# A nanobody against a carboxymuconolactone decarboxylase-like protein

A histidine at the end of a helix, followed by a glycine and a tyrosine in a loop, is the landmark of this site. The target is a carboxymuconolactone decarboxylase-like domain-containing protein from Ktedonobacterales, and the binder is a 118-residue nanobody. The structures here are computed rather than measured, so every effect on binding is a prediction.

Target sequence: MHDQSPQSFQRLKDALLSGPGETSAALRQLLARQPDHLLRTPGESLDEALPAELKDYTTKVVTHAYKVMDQDVERLRAHGYTEQAIFEITVSVAFGAGDLCLTRGLAALEGATHAPEER

Starting nanobody: EVQLQESGGGLVQAGGSLRLSCAASGSISGILIMGWYRQAPGKQREVVAVIRDDGSTYYVDSVKGRFTISRDNAKNTVYLQMNSLKPEDTAVYYCNVKRIRDYFFEEWGKGTLVTVSS

Folding the sequences together gives this model.
């Protein structure tokens, strides 16, 4: 039996990160890769290609999402980002964090299904 | 690649006016956001004003009513008209451009010094 969940997830990823938007696909894909840098490898800095305001915002979304406040959004608006662009940025970062969690969960499940027989 | 050239900085007495210009050249198609940032000695660079391709603008509170940003898309040039200048406005002013649709890039100018004497 073939499970289509990985193909459906890949189609969702493609729609979110490669589809049209106010932001470029390259920027959204770059943002989606940042959670792995922050969570897997402590001390690893964000990609220097990102503008400083996006580095700050991305770090806050990944590590302290409950502390994201109206003023954080207004700081991005001050740099010329529209509400739609900020939404796309936020979703791209959040998707990257969720993708990392899903990938690790699926790897753990795969390992458990190959475990030796137990009682 | 985009190159930025600022001009218009200098020394001016408090209450005076200056007009900064920044001309963009090179691969300039699709620049969405143009703006001015400033860095005073010992401080972090801060946004002063930005203008989008649709003409919408933002100003930091300390310059509202005194500074006006505008752009000339035919010349790919952004301007900052600075009126009622104060010593606190003394800083190096940097031009910044961003493209966030289609292709992403950010580019900075070299900066132009504005000194406001009391």
């Amino acid at each position: 039996m073939h499970d289509q969940s990985p193909q459906s997830f890949q189609r969702l990823k493609d729609a979110l990160l490669s589809g049209p938007g106010e932001t470029s696909a390259a920027l959204r894909q770059l943002l989606a890769r940042q959670p792995d840098h922050l969570l897997r490898t402590p001390g690893e800095s964000l990609d220097e290609a990102l503008p400083a305001e996006l580095k700050d915002y991305t770090t806050k979304v990944v590590t302290h999402a409950y502390k994201v406040m109206d003023q954080d959004v207004e700081r991005l608006r001050a740099h010329g980002y529209t509400e739609q662009a900020i939404f796309e940025i936020t979703v791209s970062v959040a998707f990257g964090a969720g993708d990392l969690c899903l990938t690790r969960g699926l790897a753990a499940l795969e390992g458990a299904t190959h475990a030796p027989e137990e009682r | 690649e985009v190159q930025l050239q600022e001009s218009g900085g200098g020394l001016v007495q408090a209450g005076g006016s200056l007009r900064l210009s920044c001309a963009a050249s090179g691969s300039i198609s699709g620049i969405l956001i143009m703006g001015w940032y400033r860095q005073a000695p010992g401080k972090q660079r801060e946004v002063v004003a930005v203008i989008r391709d649709d003409g919408s603008t933002y100003y930091v509170d300390s310059v509202k009513g005194r500074f006006t940003i505008s752009r000339d898309n035919a010349k790919n040039t952004v301007y900052l008209q600075m009126n009622s200048l104060k010593p606190e406005d003394t800083a190096v002013y940097y031009c910044n451009v961003k493209r966030i649709r289609d292709y992403f890039f950010e580019e900075w100018g070299k900066g132009t010094l504005v000194t406001v004497s009391s």

Residues are numbered sequentially along each chain, without an antibody numbering scheme. The landmark histidine is the target's His79. At the start, the binder's Tyr37 hydrogen-bonds to it and Val50 rests against it, while Val47 and Tyr58 meet the neighboring target Ala78. The binder's CDR3 reaches across to the target's Ser24, Leu27, Pro51 and Glu53.

Each round makes substitutions in the template, the best design so far, and is judged against it.

## The Gly80 loop and the Pro51 patch

Round 1 makes I33T, and what it does, in the model, is sharply reduce binding. The binder's Ile33, in CDR1, lies against target Gly80, and with threonine the complex has no reliable placement. Glycine leaves its backbone exposed for close packing, and a shorter, more polar side chain probably covers it less well. The template keeps isoleucine.

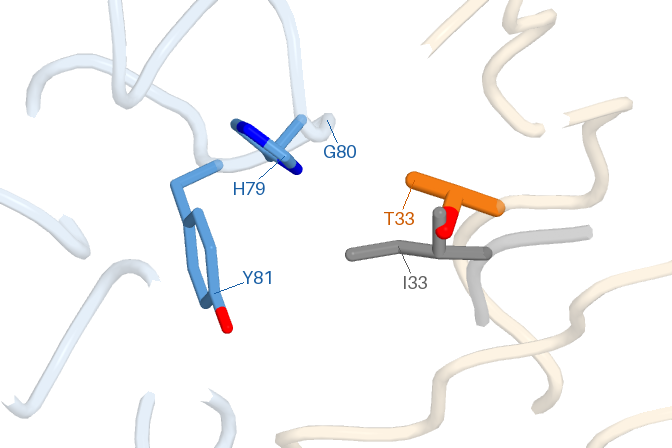
I33T beside target His79, Gly80 and Tyr81, with the old side chain gray, the new one orange and target residues blue. Dashes in these pictures mark polar contacts in a single prediction; the text counts only contacts that most of the models share.

Round 2 combines Y58A, K98H, D102I and E106L, after which the interface is predicted to be far less stable. In the template, CDR2's Tyr58 covers target Ala78. In CDR3, Lys98 lies along target Pro51 and Tyr81 and forms a salt bridge with Glu53, Asp102 grazes Ser24, and Glu106 touches Pro51. Leucine removes the like-charge pairing of binder Glu106 with target Glu53, but histidine lacks lysine's reach and dependable charge. The variant cannot be placed with confidence, and no single substitution can be blamed.

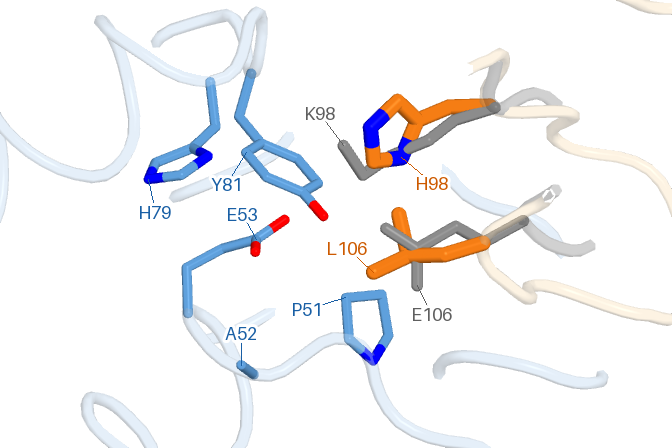
K98H and E106L overlaid on the template's pose, with target Pro51, Ala52, Glu53, His79 and Tyr81.

In round 3, Y58G with F104Y is expected to lower affinity for the target. Glycine gives up the contact with target Ala78. Tyrosine at CDR3 position 104 keeps phenylalanine's contacts with target Leu27 and Pro51, adds packing and a hydrogen bond to the backbone at Ala49, and bonds to Ser24 through its own backbone. Binder Val50 also gains contact with target Gly80. These extra contacts do not add up to a better design, and both substitutions are dropped.

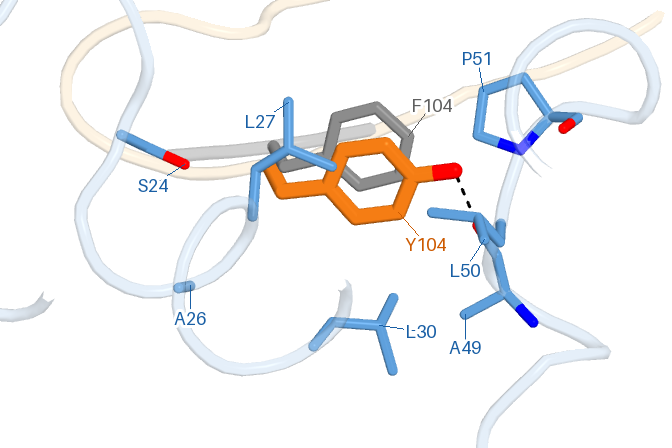
F104Y among target Ser24, Ala26, Leu27, Leu30, Ala49, Leu50 and Pro51.

## The charged flanks at Glu22 and Glu53

Round 4 introduces R52Y and D102H, which produce a large loss in predicted binding. The binder's Arg52, in CDR2, forms a salt bridge with target Glu22, hydrogen-bonds to the Gly80 backbone and leans on Thr82. A rigid, neutral tyrosine is unlikely to reproduce that arrangement. Histidine also removes the acid beside target Ser24, and with no dependable pose the two effects cannot be separated.

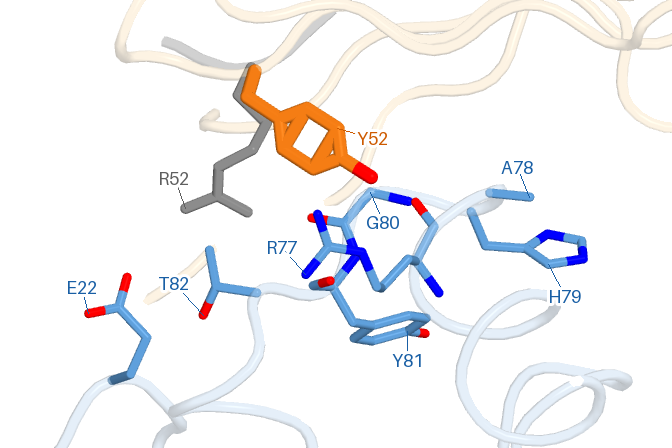
R52Y overlaid on the template's pose, with target Glu22 and Arg77 through Thr82.

Introduce K98V and R101H in round 5 and the model gives a steep decline in binding. Both CDR3 residues form salt bridges in the template, Lys98 with target Glu53 and Arg101 with target Glu22. Valine is also too short to follow lysine's path along Pro51 and Tyr81. No convincing complex emerges, which leaves open whether one position matters or both.

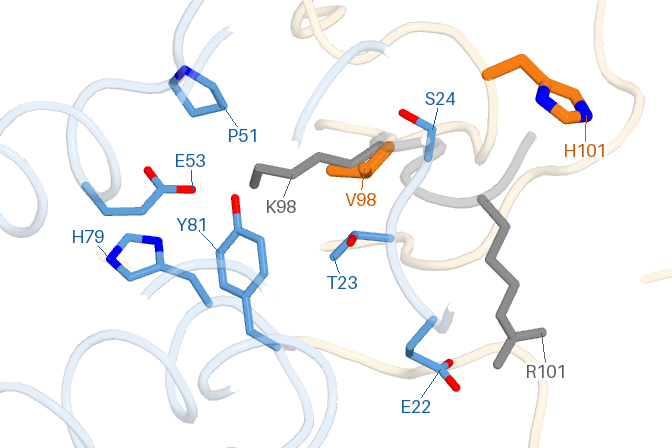
K98V and R101H overlaid on the template's pose, with target Glu22, Thr23, Ser24, Pro51, Glu53, His79 and Tyr81.

What K98N and I100Y do in round 6 is greatly weaken predicted binding. Asparagine cannot replace the salt bridge to target Glu53. The binder's Ile100 rests on target Tyr81 and makes a backbone-to-backbone hydrogen bond with Ser24. Tyrosine has the same backbone atoms, but its ring may be too bulky to keep them aligned. The pose is too uncertain to confirm either explanation.

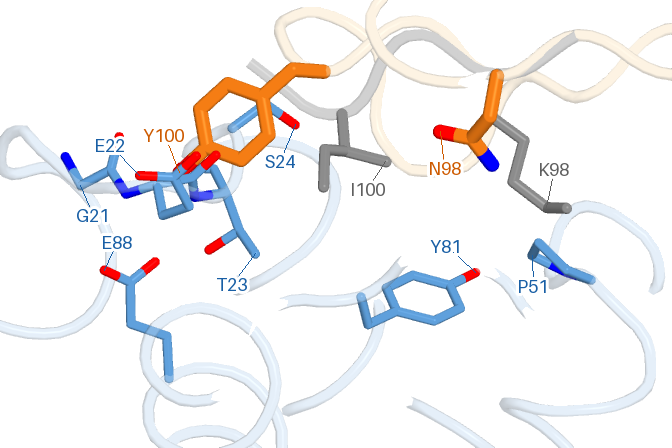
I100Y and K98N overlaid on the template's pose, with target Gly21 through Ser24, Pro51, Tyr81 and Glu88.

## Around Ser24 and Tyr81

Round 7 pairs I33T with I100Y, and the modeled interface is much less stable. The two isoleucines cover adjacent target residues, Gly80 and Tyr81, and without them the binder finds no settled position. Because I33T alone already costs heavily, this round says little about tyrosine at position 100.

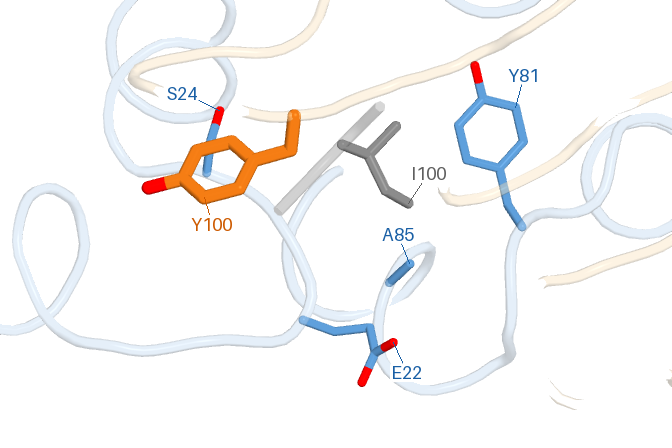
I100Y overlaid on the template's pose, with target Glu22, Ser24, Tyr81 and Ala85.

D102L, the sole substitution in round 8, is expected to lower affinity severely. The binder's Asp102 only brushes target Ser24, yet with leucine the complex loses its defined pose. The contacts do not explain so large an effect. The acid may help shape CDR3 or suit an exposed position, which would also make D102I and D102H suspects in rounds 2 and 4.

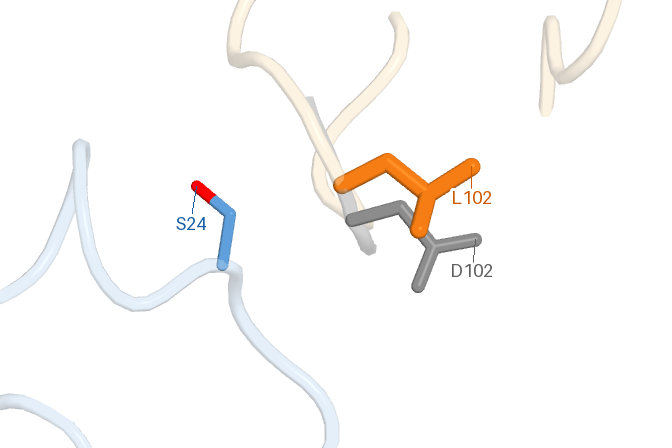
D102L next to target Ser24.

Introduced in round 9, R101S produces a gain in predicted binding. The binder's Arg101 lies against target Glu22 and forms a salt bridge with it, whereas serine only skims Glu22, Thr23 and Ser24. An exposed salt bridge can be worth little once the costs of shedding water and immobilizing a long side chain are paid, and a small residue may let the loop settle. The result also points toward K98V in round 5, although histidine at 101 is never tested alone. R101S joins the template.

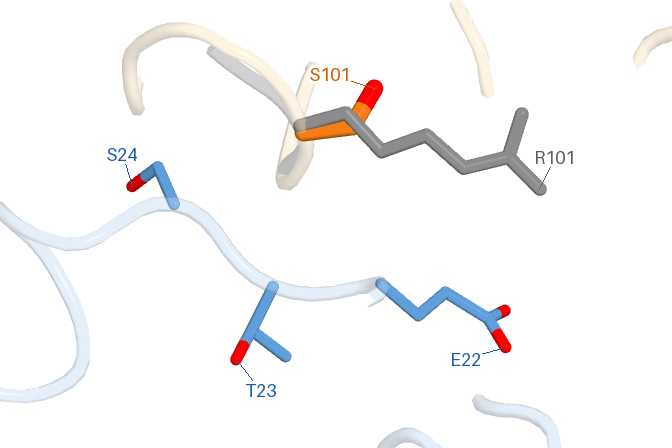
R101S beside target Glu22, Thr23 and Ser24.

## The Leu27 surface and the helix end at His79

Make R52G and F104W in round 10 and the prediction is a major decline in binding. Glycine removes the side chain that reaches target Glu22 and the Gly80 backbone. Tryptophan puts a larger ring where the binder's Phe104 fits against target Leu27 and Pro51. Either could be responsible, and the variant yields no trustworthy pose.

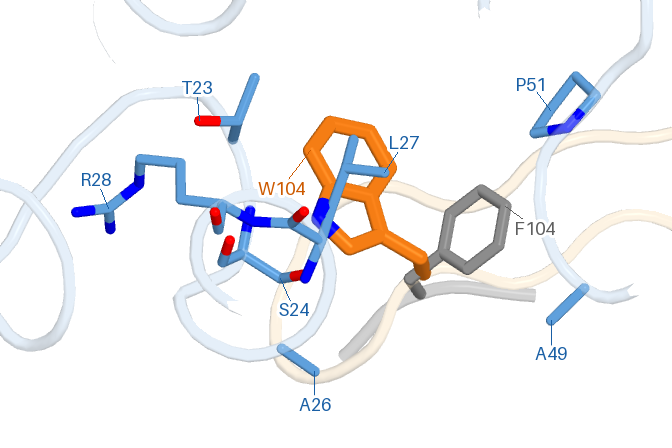
F104W overlaid on the template's pose, with target Thr23, Ser24, Ala26, Leu27, Arg28, Ala49 and Pro51.

What R99G and F104Y do in round 11 is cut predicted binding drastically. The binder's Arg99 has no lasting contact with the target, while Phe104 sits on Leu27 and Pro51. Tyrosine at 104 still allows a defined complex in round 3, but here there is none. Glycine may make CDR3 too flexible, though the two rounds differ in other ways too.

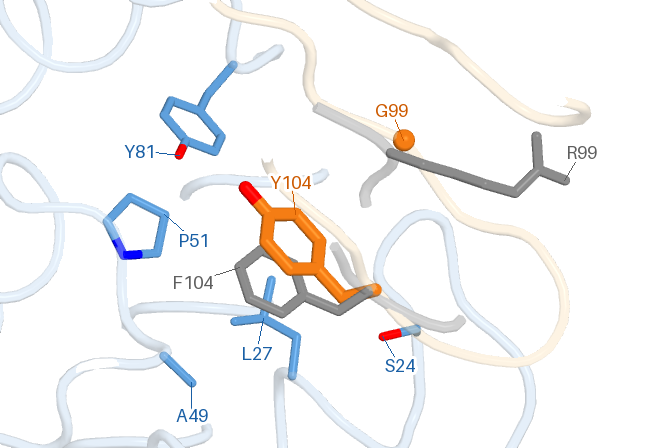
F104Y and R99G overlaid on the template's pose, with target Ser24, Leu27, Ala49, Pro51 and Tyr81.

Round 12 brings R52E, Y58T, D102Y and F104D, after which the computed interface is far less stable. Glutamate at 52 would face the like charge of target Glu22, and aspartate at 104 would put a charge on the nonpolar Leu27 and Pro51. Threonine offers less cover for target Ala78, and tyrosine removes the acid near Ser24. With so many possible causes and no clear placement, none is singled out.

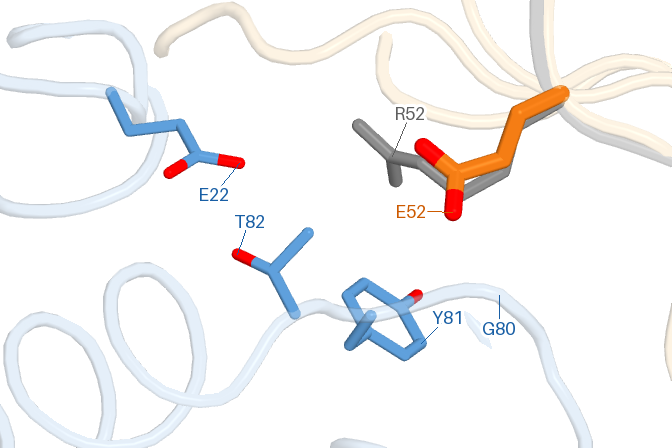
R52E overlaid on the template's pose, with target Glu22, Gly80, Tyr81 and Thr82.

In round 13, R52H with K98M is expected to lower affinity substantially. Histidine probably falls short of arginine's partners, target Glu22 and the Gly80 backbone. Methionine could mimic lysine's packing on target Pro51 and Tyr81, but has no charge for Glu53. The model offers no firm pose, so these remain inferences about a pair of changes.

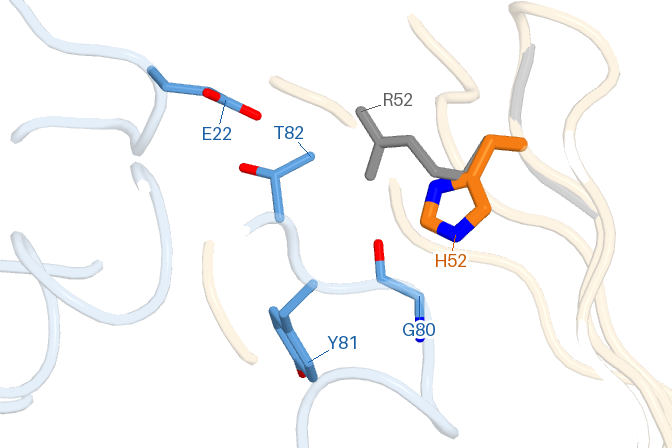
R52H overlaid on the template's pose, with target Glu22, Gly80, Tyr81 and Thr82.

Round 14 introduces V50H alone, and it produces a large loss in modeled binding. The binder's Val50, in CDR2, sits directly against target His79, and the histidine variant cannot be docked reliably. A larger, polar ring probably crowds a spot that suits a compact hydrocarbon. The template keeps valine.

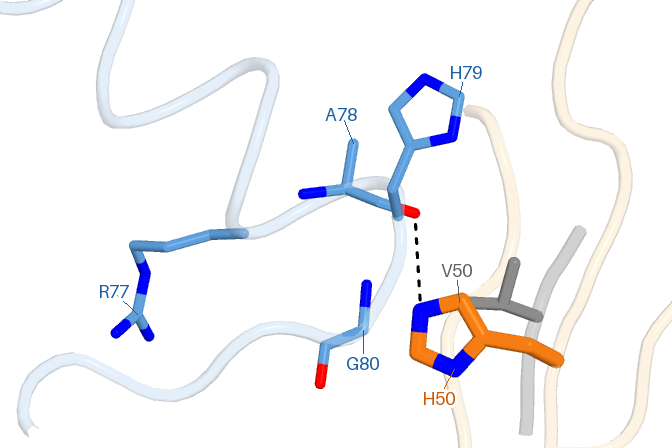
V50H beside target Arg77, Ala78, His79 and Gly80.

## The rim of the interface

Introduce M34L and Y103D in round 15 and what you get is an improvement in predicted binding. Neither methionine nor leucine at CDR1 position 34 holds a contact with the target. At CDR3 position 103, tyrosine grazes target Ser24 and aspartate makes no stable contact. Direct contacts therefore do not account for the gain, which may come from the binder's internal packing or loop shape. Both substitutions are carried forward.

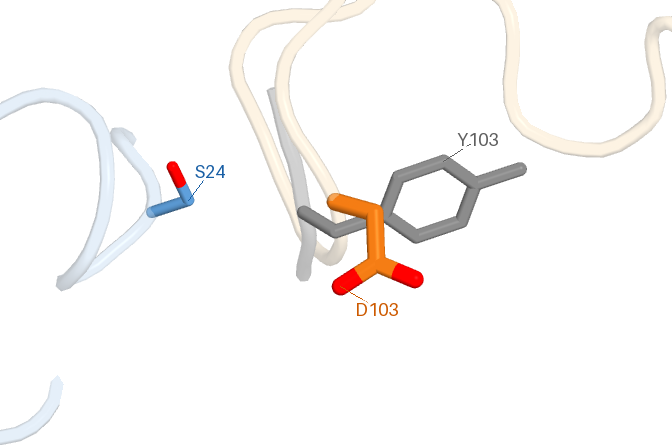
Y103D near target Ser24.

What D102E does in round 16 is leave predicted binding about where it was. Glutamate brushes target Ser24 just as aspartate does. Set beside D102L, this suggests that the position's acidic or polar character matters more than its exact length. The template keeps aspartate.

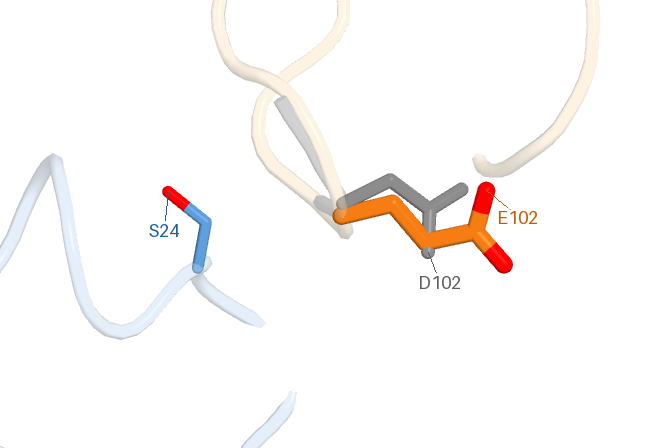
D102E next to target Ser24.

Round 17 combines L32D, Y58N, D102E and F105Y, after which the interface is plausibly more stable in the model. Positions 32 in CDR1 and 105 in CDR3 stay clear of the target, and Glu102 still grazes Ser24. Asn58 trades tyrosine's packing on target Ala78 for light contact with Arg77 and Ala78, so a ring is not required there.

Elsewhere, binder Asp103 gains a backbone hydrogen bond to target Ser24, and Phe104 extends onto Leu30 and Leu50, while Arg52 loses its salt bridge with Glu22. Better seating of CDR3 may explain the gain, but no single substitution earns the credit. All four enter the template.

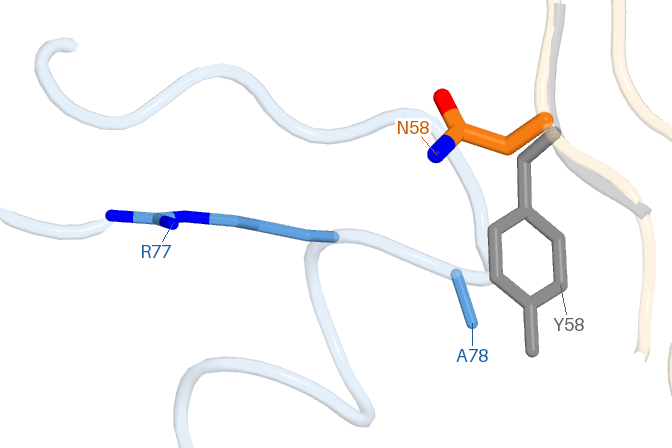
Y58N beside target Arg77 and Ala78.

In round 18, S29A is expected to leave affinity essentially intact. Neither serine nor alanine at this CDR1 position engages the target, so removing the hydroxyl probably changes little. The template keeps serine.

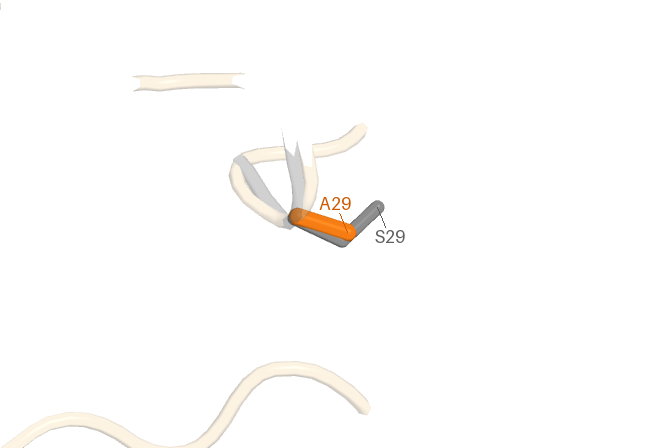
S29A, with no target residue close enough to be drawn.

## What the target asks of a binder

The best design is the template from round 17, carrying L32D, M34L, Y58N, R101S, D102E, Y103D and F105Y. It is predicted to bind far better than the starting nanobody, with a confidently modeled interface.

Final nanobody: EVQLQESGGGLVQAGGSLRLSCAASGSISGIDILGWYRQAPGKQREVVAVIRDDGSTNYVDSVKGRFTISRDNAKNTVYLQMNSLKPEDTAVYYCNVKRISEDFYEEWGKGTLVTVSS

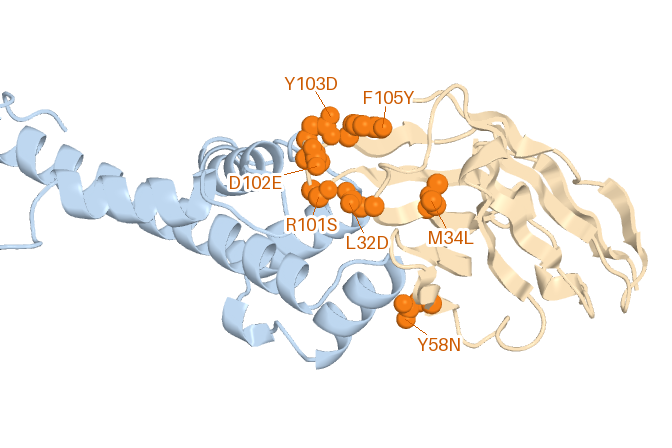
The whole final complex, with the target pale blue, the binder pale orange and side chains that differ from the start as orange spheres.

The predictions favor close, largely nonpolar cover for the target's Ala78 to Tyr81 stretch. The binder supplies it with Ile33, Val47, Val50 and Ile100, while Tyr37 hydrogen-bonds to His79. Single substitutions argue against threonine at 33 and histidine at 50. Tyr37 and Val47 are never varied.

In CDR3, the models favor Phe104 on the hydrophobic patch formed by target Leu27, Leu30, Ala49, Leu50 and Pro51, with backbone hydrogen bonds from positions 100 and 103 to target Ser24. They also favor two long, basic side chains: Lys98 for target Pro51, Tyr81 and Glu53, and Arg52 for the Gly80 backbone and Thr82. Every variant at 52, 98, 100 or 104 fares worse, though always alongside other changes.

Salt bridges to target Glu22 appear dispensable, since the best design has none. At the rim, the predictions favor serine over arginine at 101 and an acid at 102, where leucine is one to avoid. Asn58 and Asp103 fit well in the combinations tried. Binder Glu106 still sits near the like charge of target Glu53, and whether relieving that would help is never tested alone.